# A minibinder against a Sphingomonas STAS/SEC14 domain protein

The binder covered a surface made of the target's N-terminal strand and the helical face beside it. The target was a STAS/SEC14 domain-containing protein from Sphingomonas, and the sequence used may be a single domain of it.

Target sequence: MFSFVYDNNAHILRISVEGLWAPEDVPALAAALGSAARRASAIRDDFDVIVESLDFPLQADDVADALSDIMRVGMALTTGHAAVVVGSLANREQAERTLAHPHLRVFMSMEEAQRWLAEAGAARRGAGVR

Starting binder, 85 residues: NKISMRLDEDGNLFLELEVNGKKFIFKFTAEELLEDAEKIVEKVKSEVEKDGDFDESAEEIVDFLLSILYDFLEEKQKQRKKKKQ

The predicted pose of the binder on its target:
Amino acid sequence: MFSFVYDNNAHILRISVEGLWAPEDVPALAAALGSAARRASAIRDDFDVIVESLDFPLQADDVADALSDIMRVGMALTTGHAAVVVGSLANREQAERTLAHPHLRVFMSMEEAQRWLAEAGAARRGAGVR
Amino acid sequence: NKISMRLDEDGNLFLELEVNGKKFIFKFTAEELLEDAEKIVEKVKSEVEKDGDFDESAEEIVDFLLSILYDFLEEKQKQRKKKKQ
Repeated sequence: MFSFVYDNNAHILRISVEGLWAPEDVPALAAALGSAARRASAIRDDFDVIVESLDFPLQADDVADALSDIMRVGMALTTGHAAVVVGSLANREQAERTLAHPHLRVFMSMEEAQRWLAEAGAARRGAGVR
Repeated sequence: NKISMRLDEDGNLFLELEVNGKKFIFKFTAEELLEDAEKIVEKVKSEVEKDGDFDESAEEIVDFLLSILYDFLEEKQKQRKKKKQ
């Protein structure tokens, strides 16, 4: 299962993923997410991302590599931050290894992830005030 | 304004668009998604355009949804054609 929401008022892509994926399903999701990221960036180039993957088991290597490429391309389109929320220590290890980016952080709690995104946004606004 | 897309485990597609206080909801079963991408996108576009009085910001969000939907469906059809070969 895959879903996303683009919230224009908060300028955030909220993504949820669930279950074991086949590699042939990934290209269409990449197309959808790539289209969403390009459109969000065209509005303003500081959109945030939150990925909820609490029920997302470890994926096969080809799926994991493809997901890593999607995130890398998407993060290149924004100066904002990405929070990835995982459901297990094994998933945390895989995500931290494959999704490394200066503005991306991995969490095991949605609440901590949302708090971090809010703090990062406030820091950007504070820097702009000066 | 919000855009939502969800694909469930059975291959059903759910779309939601909220623009200028109006909410549009679409569901396509896996069988209905076998139609050409252009036909599916036109169904969504036609339903949204029934009001006809969208301002420029509403049009941008509608185009946002339609672009995502088209790119998603076009890639799915491309993958289906590869499996037939």

The binder's first strand ran antiparallel to the target's strand, and its third helix lay along the helical face. All structures and binding effects described here were computed, and however plausible, none was measured. Each round made one or more changes to the baseline, meaning the best design up to that point.

## The helix face and its neighbouring strand

Round 1 changed isoleucine 68 to valine in the binder's third helix, where it sat against the target's Phe4, Ala32, Ser35 and Ala36. The resulting binder was predicted to be tighter than the baseline, and it became the new baseline. Valine kept the same partners, and the backbone of binder Ser67 gained a hydrogen bond to target Ser35. Losing one carbon probably let the helix settle more comfortably against these small target residues.

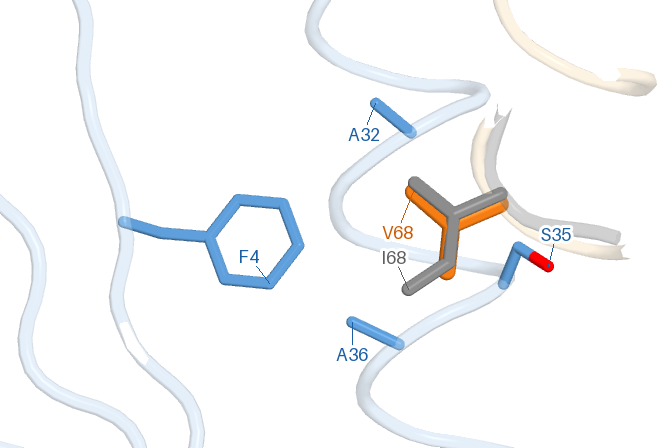
Isoleucine 68 to valine beside target Phe4, Ala32, Ser35 and Ala36, with the old side chain gray, the new one orange and target residues blue. Throughout, dashed lines are the polar contacts of just the one model drawn; some don't hold up in repeat predictions, and the text doesn't count them.

Round 2 changed arginine 6 to methionine and leucine 7 to asparagine in the strand, and serine 57 to threonine and glutamine 79 to glutamate in the helix. On the target, Arg6 had touched Met1 and Ser3, Leu7 had paired with the Phe2 backbone, Ser57 had grazed Asn8, and Gln79 had met Pro27. The short version: likely no change in binding, so the baseline stayed. The strand kept its partners and added packing on target Phe2, while Thr57 and Glu79 made little contact. Small gains and losses may have cancelled.

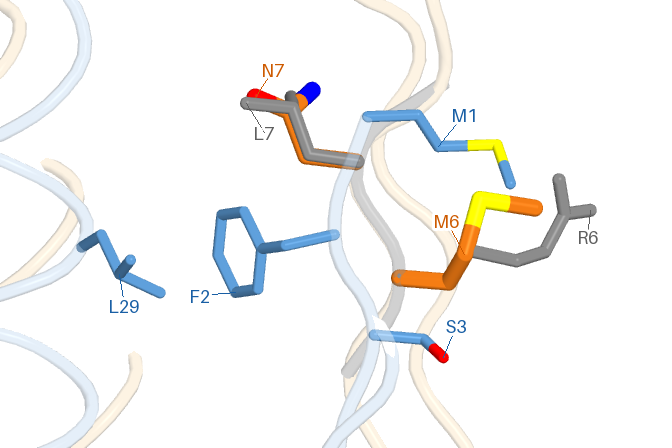
Arginine 6 to methionine and leucine 7 to asparagine, near target Met1, Phe2, Ser3 and Leu29.

Round 3 changed serine 4 to leucine, isoleucine 61 to tryptophan, valine 68 to serine and glutamate 75 to phenylalanine. Ser4 had touched the target's Val5, Ile61 its Tyr6 and Asn8, Val68 the patch around its Ala32, and Glu75 its Pro27, Ala28 and Ala31. Of the two designs, the baseline was by far the better predicted binder. Ser68 traded much of its packing for hydrogen bonds to the backbone of target Ala32 and Ala36, Trp61 reached target Ile43, and Phe75 lost target Pro27. A polar group in a largely nonpolar site was a plausible cost, but so were the bulky rings.

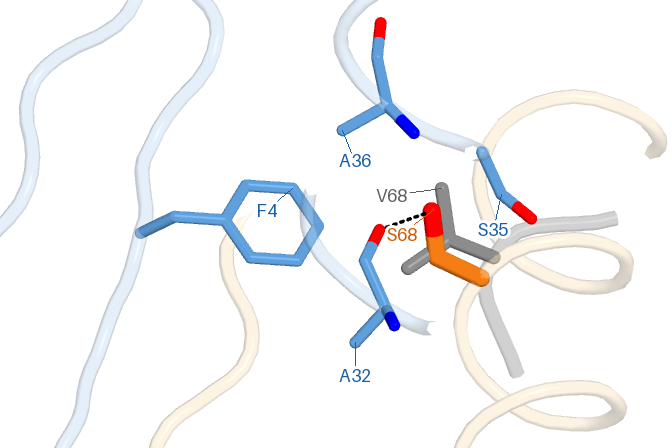
Valine 68 to serine, with target Phe4, Ala32, Ser35 and Ala36.

## Along the paired strand

Round 4 changed serine 4 to alanine at the strand position resting on target Val5. The variant was predicted to bind as tightly as the baseline and was not kept. Alanine still touched Val5, which suggested that the serine hydroxyl contributed little.

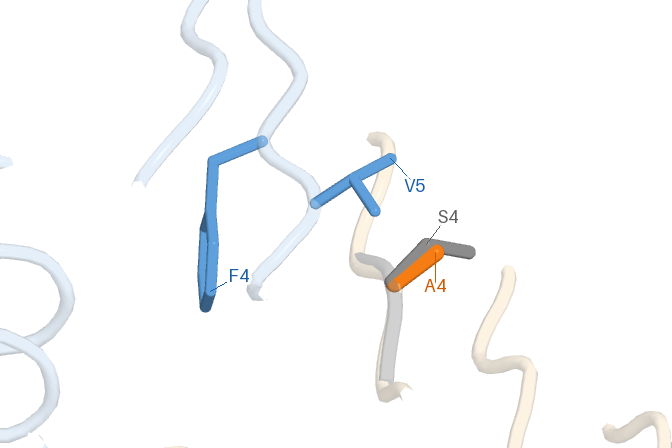
Serine 4 to alanine, next to target Phe4 and Val5.

Round 5 changed serine 4 to phenylalanine and, in the helix, lysine 76 to phenylalanine. The old residues had touched the target's Val5 and Ala28, respectively. Binding was likely unchanged, and the baseline stood. The ring at position 4 reached target Ser3 as well as Val5, while the ring at 76 only brushed Ala28. Neither seemed to find a pocket that rewarded its size.

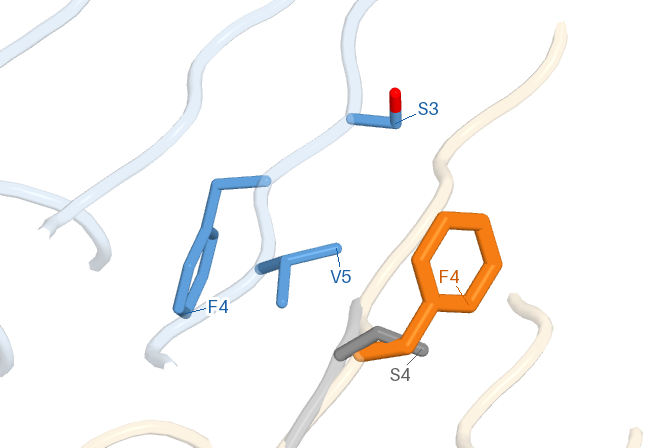
Serine 4 to phenylalanine, alongside target Ser3, Phe4 and Val5.

Round 6 changed lysine 2 to threonine, where the lysine had lain against target Asp7. Neither design was predicted to be the better binder, so lysine stayed. Threonine kept the Asp7 contact, and the positive charge apparently added little despite its acidic neighbour.

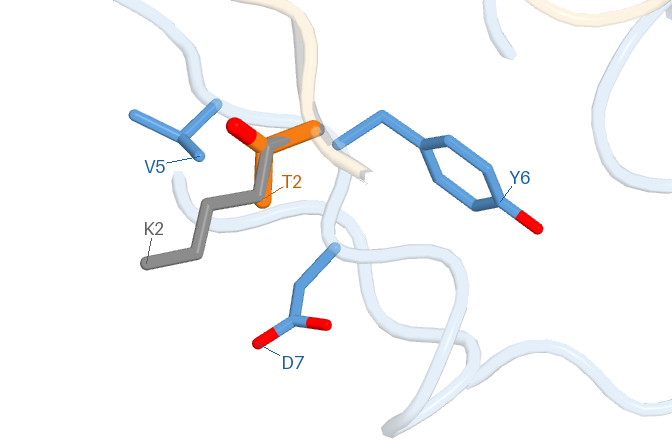
Lysine 2 to threonine, near target Val5, Tyr6 and Asp7.

Round 7 changed arginine 6 to lysine and glutamate 9 to lysine. Arg6 had rested on the target's Met1 and Ser3, while Glu9, in the following loop, had no lasting contact. The resulting binder was modelled as about equal to the baseline and was set aside. Lys6 kept the same partners and Lys9 found none, so the charge reversal probably fell too far from the interface to matter.

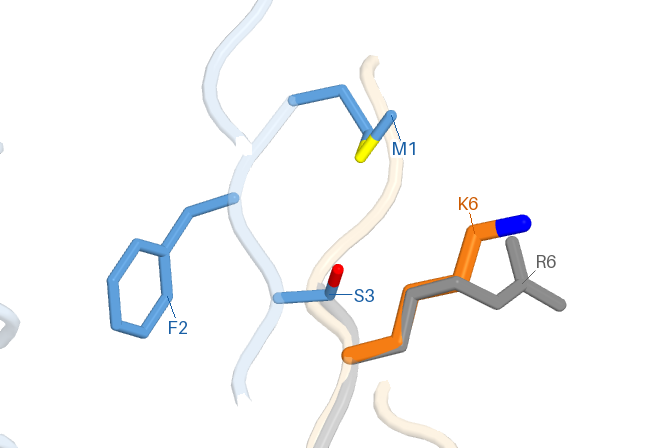
Arginine 6 to lysine, with target Met1, Phe2 and Ser3.

Round 8 changed lysine 2 to glutamate, methionine 5 to serine, valine 68 to isoleucine and glutamate 75 to alanine. Lys2 had touched target Asp7, and Met5 had met target Phe4 through both backbone and side chain. Val68 had occupied the patch around target Ala32, and Glu75 had spanned target Pro27, Ala28 and Ala31. In short, binding was likely far worse, and the changes were dropped.

The strand had slipped out of register. Ser5 paired with target Phe2, Glu2 moved to target Ser3 and Val5, and the backbone bonds to target Tyr6 and Asn8 vanished. Ile68 lost target Ser35, and Ala75 kept only target Ala28. Removing the methionine anchor or placing an acid near target Asp7 could have caused the slip, but no change was isolated.

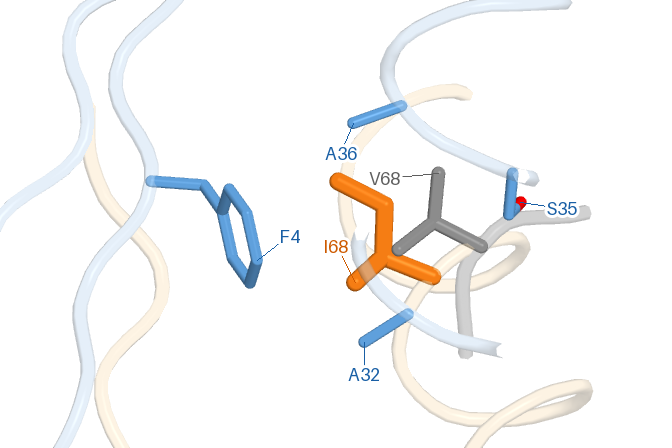
Valine 68 to isoleucine, against target Phe4, Ala32, Ser35 and Ala36.

Round 9 changed leucine 7 to asparagine and aspartate 8 to serine. Leu7 had paired with the backbone of target Phe2, and Asp8 had only skimmed target Met1. The prediction favored neither design, leaving the baseline in place. Asn7 kept the pairing and added packing on Phe2, while Ser8 remained marginal. Backbone hydrogen bonds need no particular side chain, which probably explained the tolerance.

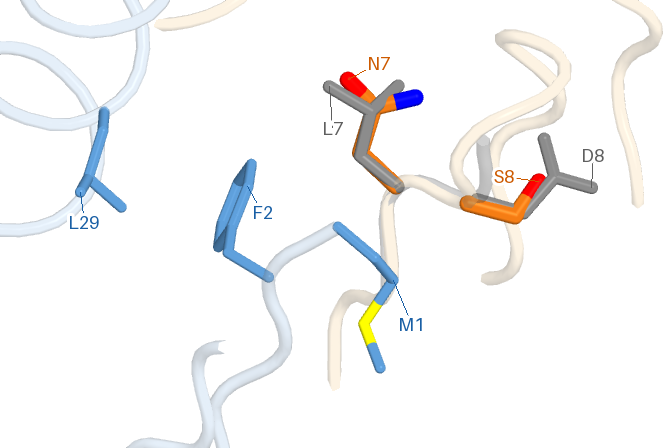
Leucine 7 to asparagine and aspartate 8 to serine, near target Met1, Phe2 and Leu29.

## Where strand and helix meet

Round 10 changed isoleucine 3 to valine in the strand and isoleucine 61 to methionine in the helix. Ile3 had touched target Phe4 and paired with the backbone of target Tyr6, while Ile61 lay on target Tyr6 and Asn8. The variant was predicted to bind more tightly and became the baseline. Met61 kept its partners, and Val3 kept its pairing but withdrew from Phe4, which binder Phe64 now reached. A smaller strand residue and a more flexible helix residue may have eased packing around the target's rings, though their contributions could not be separated.

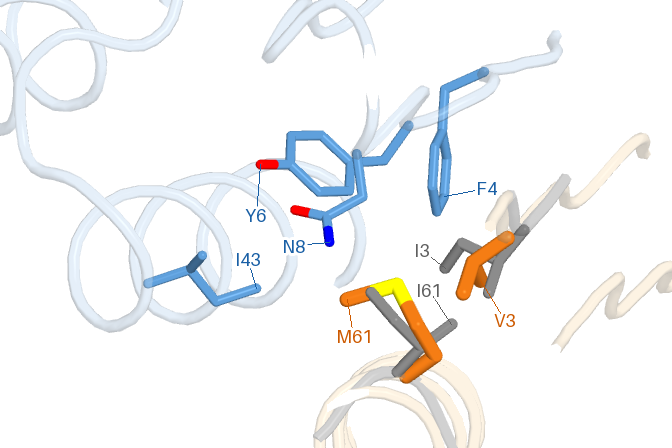
Isoleucine 61 to methionine and isoleucine 3 to valine, with target Phe4, Tyr6, Asn8 and Ile43.

Round 11 changed asparagine 1 to glutamine, leucine 7 to alanine, methionine 61 to asparagine and serine 67 to leucine. Asn1 and Leu7 had paired with the target's Asn8 and Phe2, Met61 had covered its Tyr6 and Asn8, and Ser67 had met its Ser35 and Arg39. The short version was likely no change in binding, and nothing was carried forward. Both backbone pairings survived, Asn61 made only faint contact, and Leu67 kept Arg39 but lost the bond to Ser35. Either Met61 mattered little or new packing on Phe2 offset its loss.

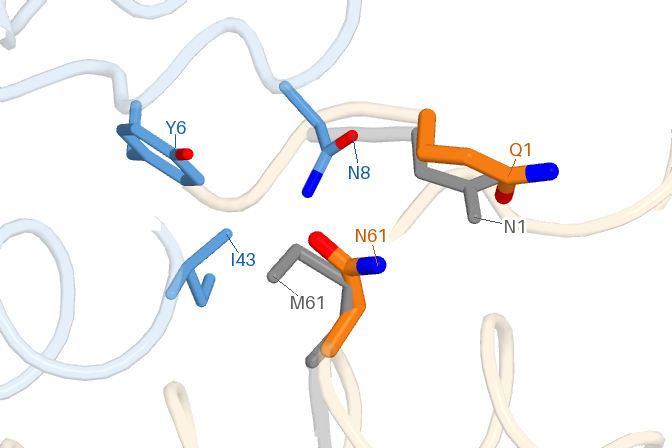
Asparagine 1 to glutamine and methionine 61 to asparagine, near target Tyr6, Asn8 and Ile43.

Round 12 changed valine 68 to tryptophan, at the position facing target Phe4, Ala32, Ser35 and Ala36. Of the two, the baseline was predicted to bind far better, and it stayed. Tryptophan touched the same residues and hydrogen bonded to the Ala32 backbone, but binder Ser67 lost its bond to Ser35. The large ring probably propped the helix away from a site with little spare room.

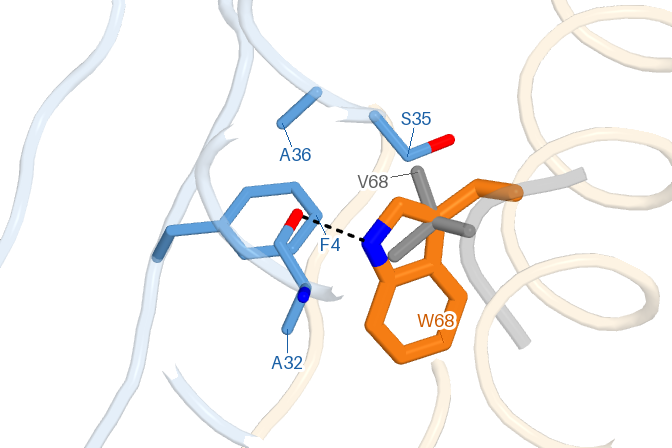
Valine 68 to tryptophan, facing target Phe4, Ala32, Ser35 and Ala36.

## Side chains of the binder's strands

Round 13 changed leucine 7 to isoleucine, where the backbone paired with target Phe2. The resulting binder was predicted to be as tight as the baseline, so leucine remained. The pairing persisted with no new contact, as suited a swap between similar side chains.

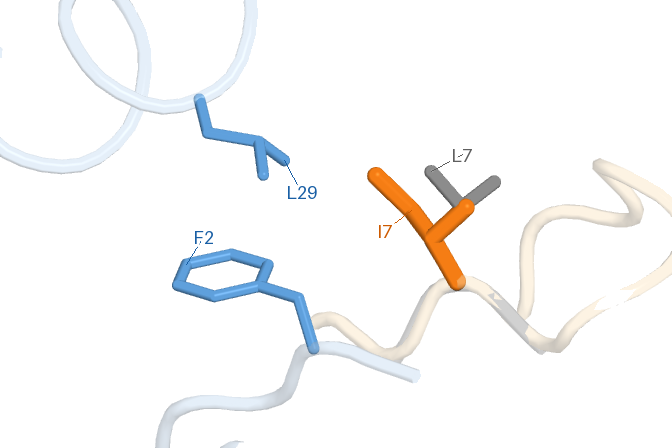
Leucine 7 to isoleucine, near target Phe2 and Leu29.

Round 14 changed serine 4 to alanine, this time on the baseline carrying Val3 and Met61. Serine had been touching target Val5. Binding was likely the same, and the change was not adopted. Alanine held that contact, again suggesting that the hydroxyl was dispensable.

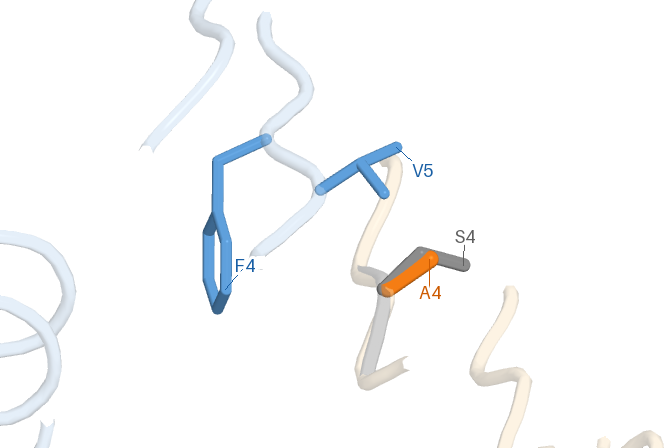
Serine 4 to alanine, beside target Phe4 and Val5.

Round 15 changed lysine 2 to asparagine, serine 4 to alanine, leucine 7 to histidine and lysine 82 to glutamate. Lys2 had touched the target's Val5 and Asp7, Ser4 its Val5 and Leu7 its Phe2 backbone, while Lys82 had no steady partner. Neither design came out ahead in predicted binding, so the baseline held. Asn2 lost Asp7, Ala4 kept Val5, His7 packed against Phe2, and Glu82 stayed free. Binder Phe64 also left target Phe4, so gains and losses may have balanced.

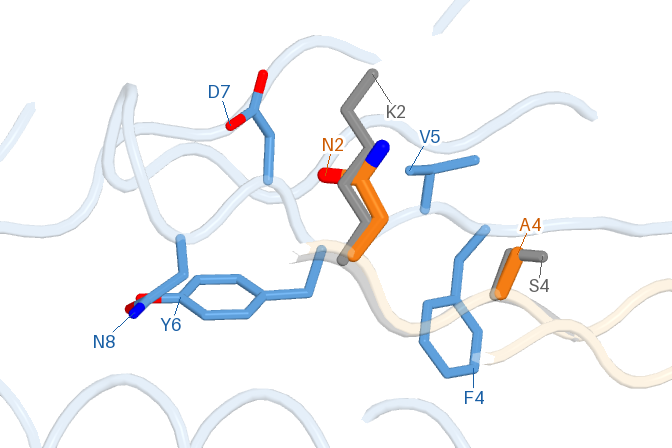
Lysine 2 to asparagine and serine 4 to alanine, along target Phe4, Val5, Tyr6, Asp7 and Asn8.

Round 16 changed phenylalanine 26 to tryptophan in the binder's third strand, where it had no stable contact with the target. The variant was predicted to match the baseline and was not retained. Tryptophan did not reach the target either, which probably explained the result.

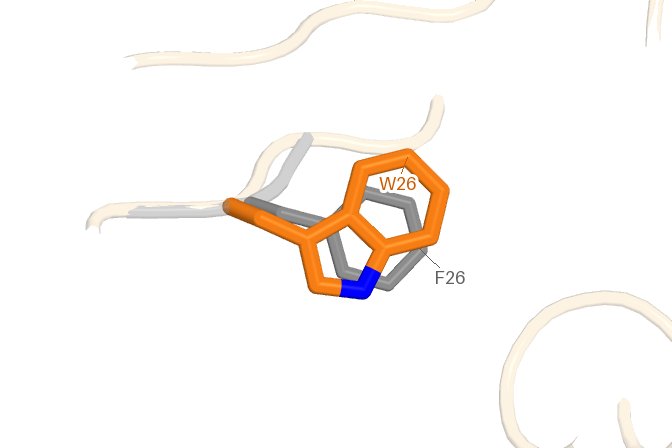
Phenylalanine 26 to tryptophan, with no target residue close enough to be drawn.

Round 17 changed asparagine 1 to glycine, lysine 2 to histidine, valine 3 to phenylalanine and methionine 5 to tyrosine. Asn1, Val3 and Met5 had paired with the target's Asn8, Tyr6 and Phe4, with Met5 also packing on Phe4, and Lys2 had touched its Val5 and Asp7. In brief, binding was likely worse, and the baseline stayed. The pairings held, but His2 lost Asp7. Binder Phe3 now pressed on target Phe4 and Tyr6, and Tyr5 on target Phe2 and Phe4, while binder Phe64 lost contact with Phe4. The new rings may have crowded this aromatic seam, although glycine could also have loosened the strand's tip.

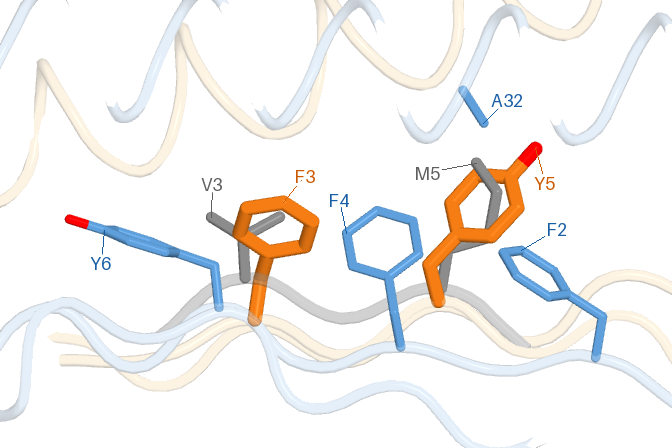
Methionine 5 to tyrosine and valine 3 to phenylalanine, with target Phe2, Phe4, Tyr6 and Ala32.

## The rim of the interface

Round 18 changed asparagine 1 to methionine, leucine 7 to tyrosine, glutamate 75 to valine and lysine 82 to glutamate. Asn1 and Leu7 had paired with the backbone of target Asn8 and Phe2, Glu75 had lain over target Pro27, Ala28 and Ala31, and Lys82 had no regular partner. Of the two, the variant was the better predicted binder, and it became the baseline.

Binder Met1 and Tyr7 added packing to their backbone bonds, Val75 sat on Pro27 and Ala28, and Glu82 remained free. Binder Glu60 gained a salt bridge to target Arg39, and binder Gln79 exchanged Pro27 for a hydrogen bond to the backbone of target Glu24. Valine plausibly suited the proline and alanine surface better than a charged group, but no single change could be credited. Extra packing on Phe2 had also appeared in rounds with no predicted gain.

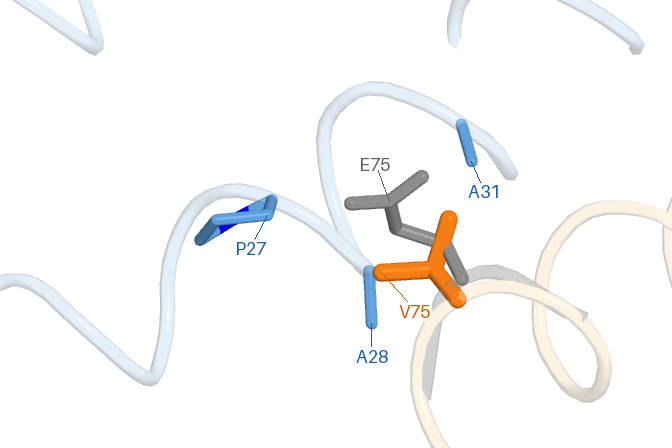
Glutamate 75 to valine, over target Pro27, Ala28 and Ala31.

## What this target wants from a binder

The best design came from round 18 and carried the changes of rounds 1, 10 and 18. It was predicted to bind far better than the start, with a confidently modelled interface.

Final binder: MKVSMRYDEDGNLFLELEVNGKKFIFKFTAEELLEDAEKIVEKVKSEVEKDGDFDESAEEMVDFLLSVLYDFLEVKQKQRKEKKQ

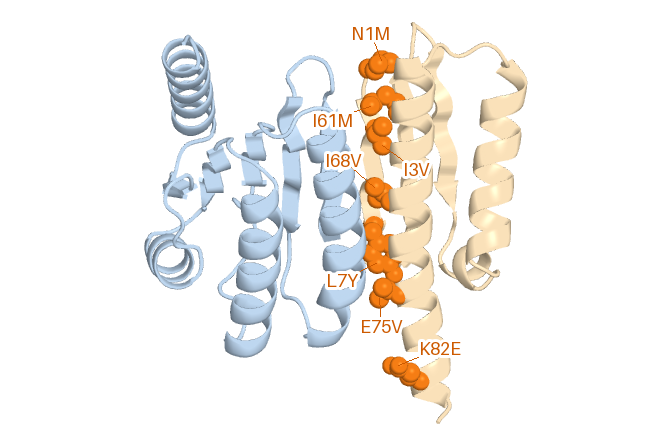
The whole final complex, with the target pale blue, the binder pale orange and side chains that differ from the start shown as orange spheres.

The predictions favored a strand held in register, with binder positions 1, 3, 5 and 7 paired to the target's Asn8, Tyr6, Phe4 and Phe2. Moderate nonpolar side chains, Val3 and Met5, suited its middle. Positions 2, 4, 6 and 7 accepted varied side chains.

On the helix, the clearest preference was for a small nonpolar residue at position 68, where valine outperformed both isoleucine and tryptophan in the predictions. Around it, Phe64, Phe72 and Val75 covered the target's aromatic and alanine-rich surface, and Met61 lay on target Tyr6 without proving essential. At the edge, binder Glu60 and Asp71 formed salt bridges with target Arg39 and Arg38, although neither they nor Phe64 and Phe72 were ever varied.

Above all, the predictions argued against bulk at position 68. Less certainly, because these came in groups of changes, they disfavored serine at 68, rings at both 3 and 5, and combinations that shifted the strand's register.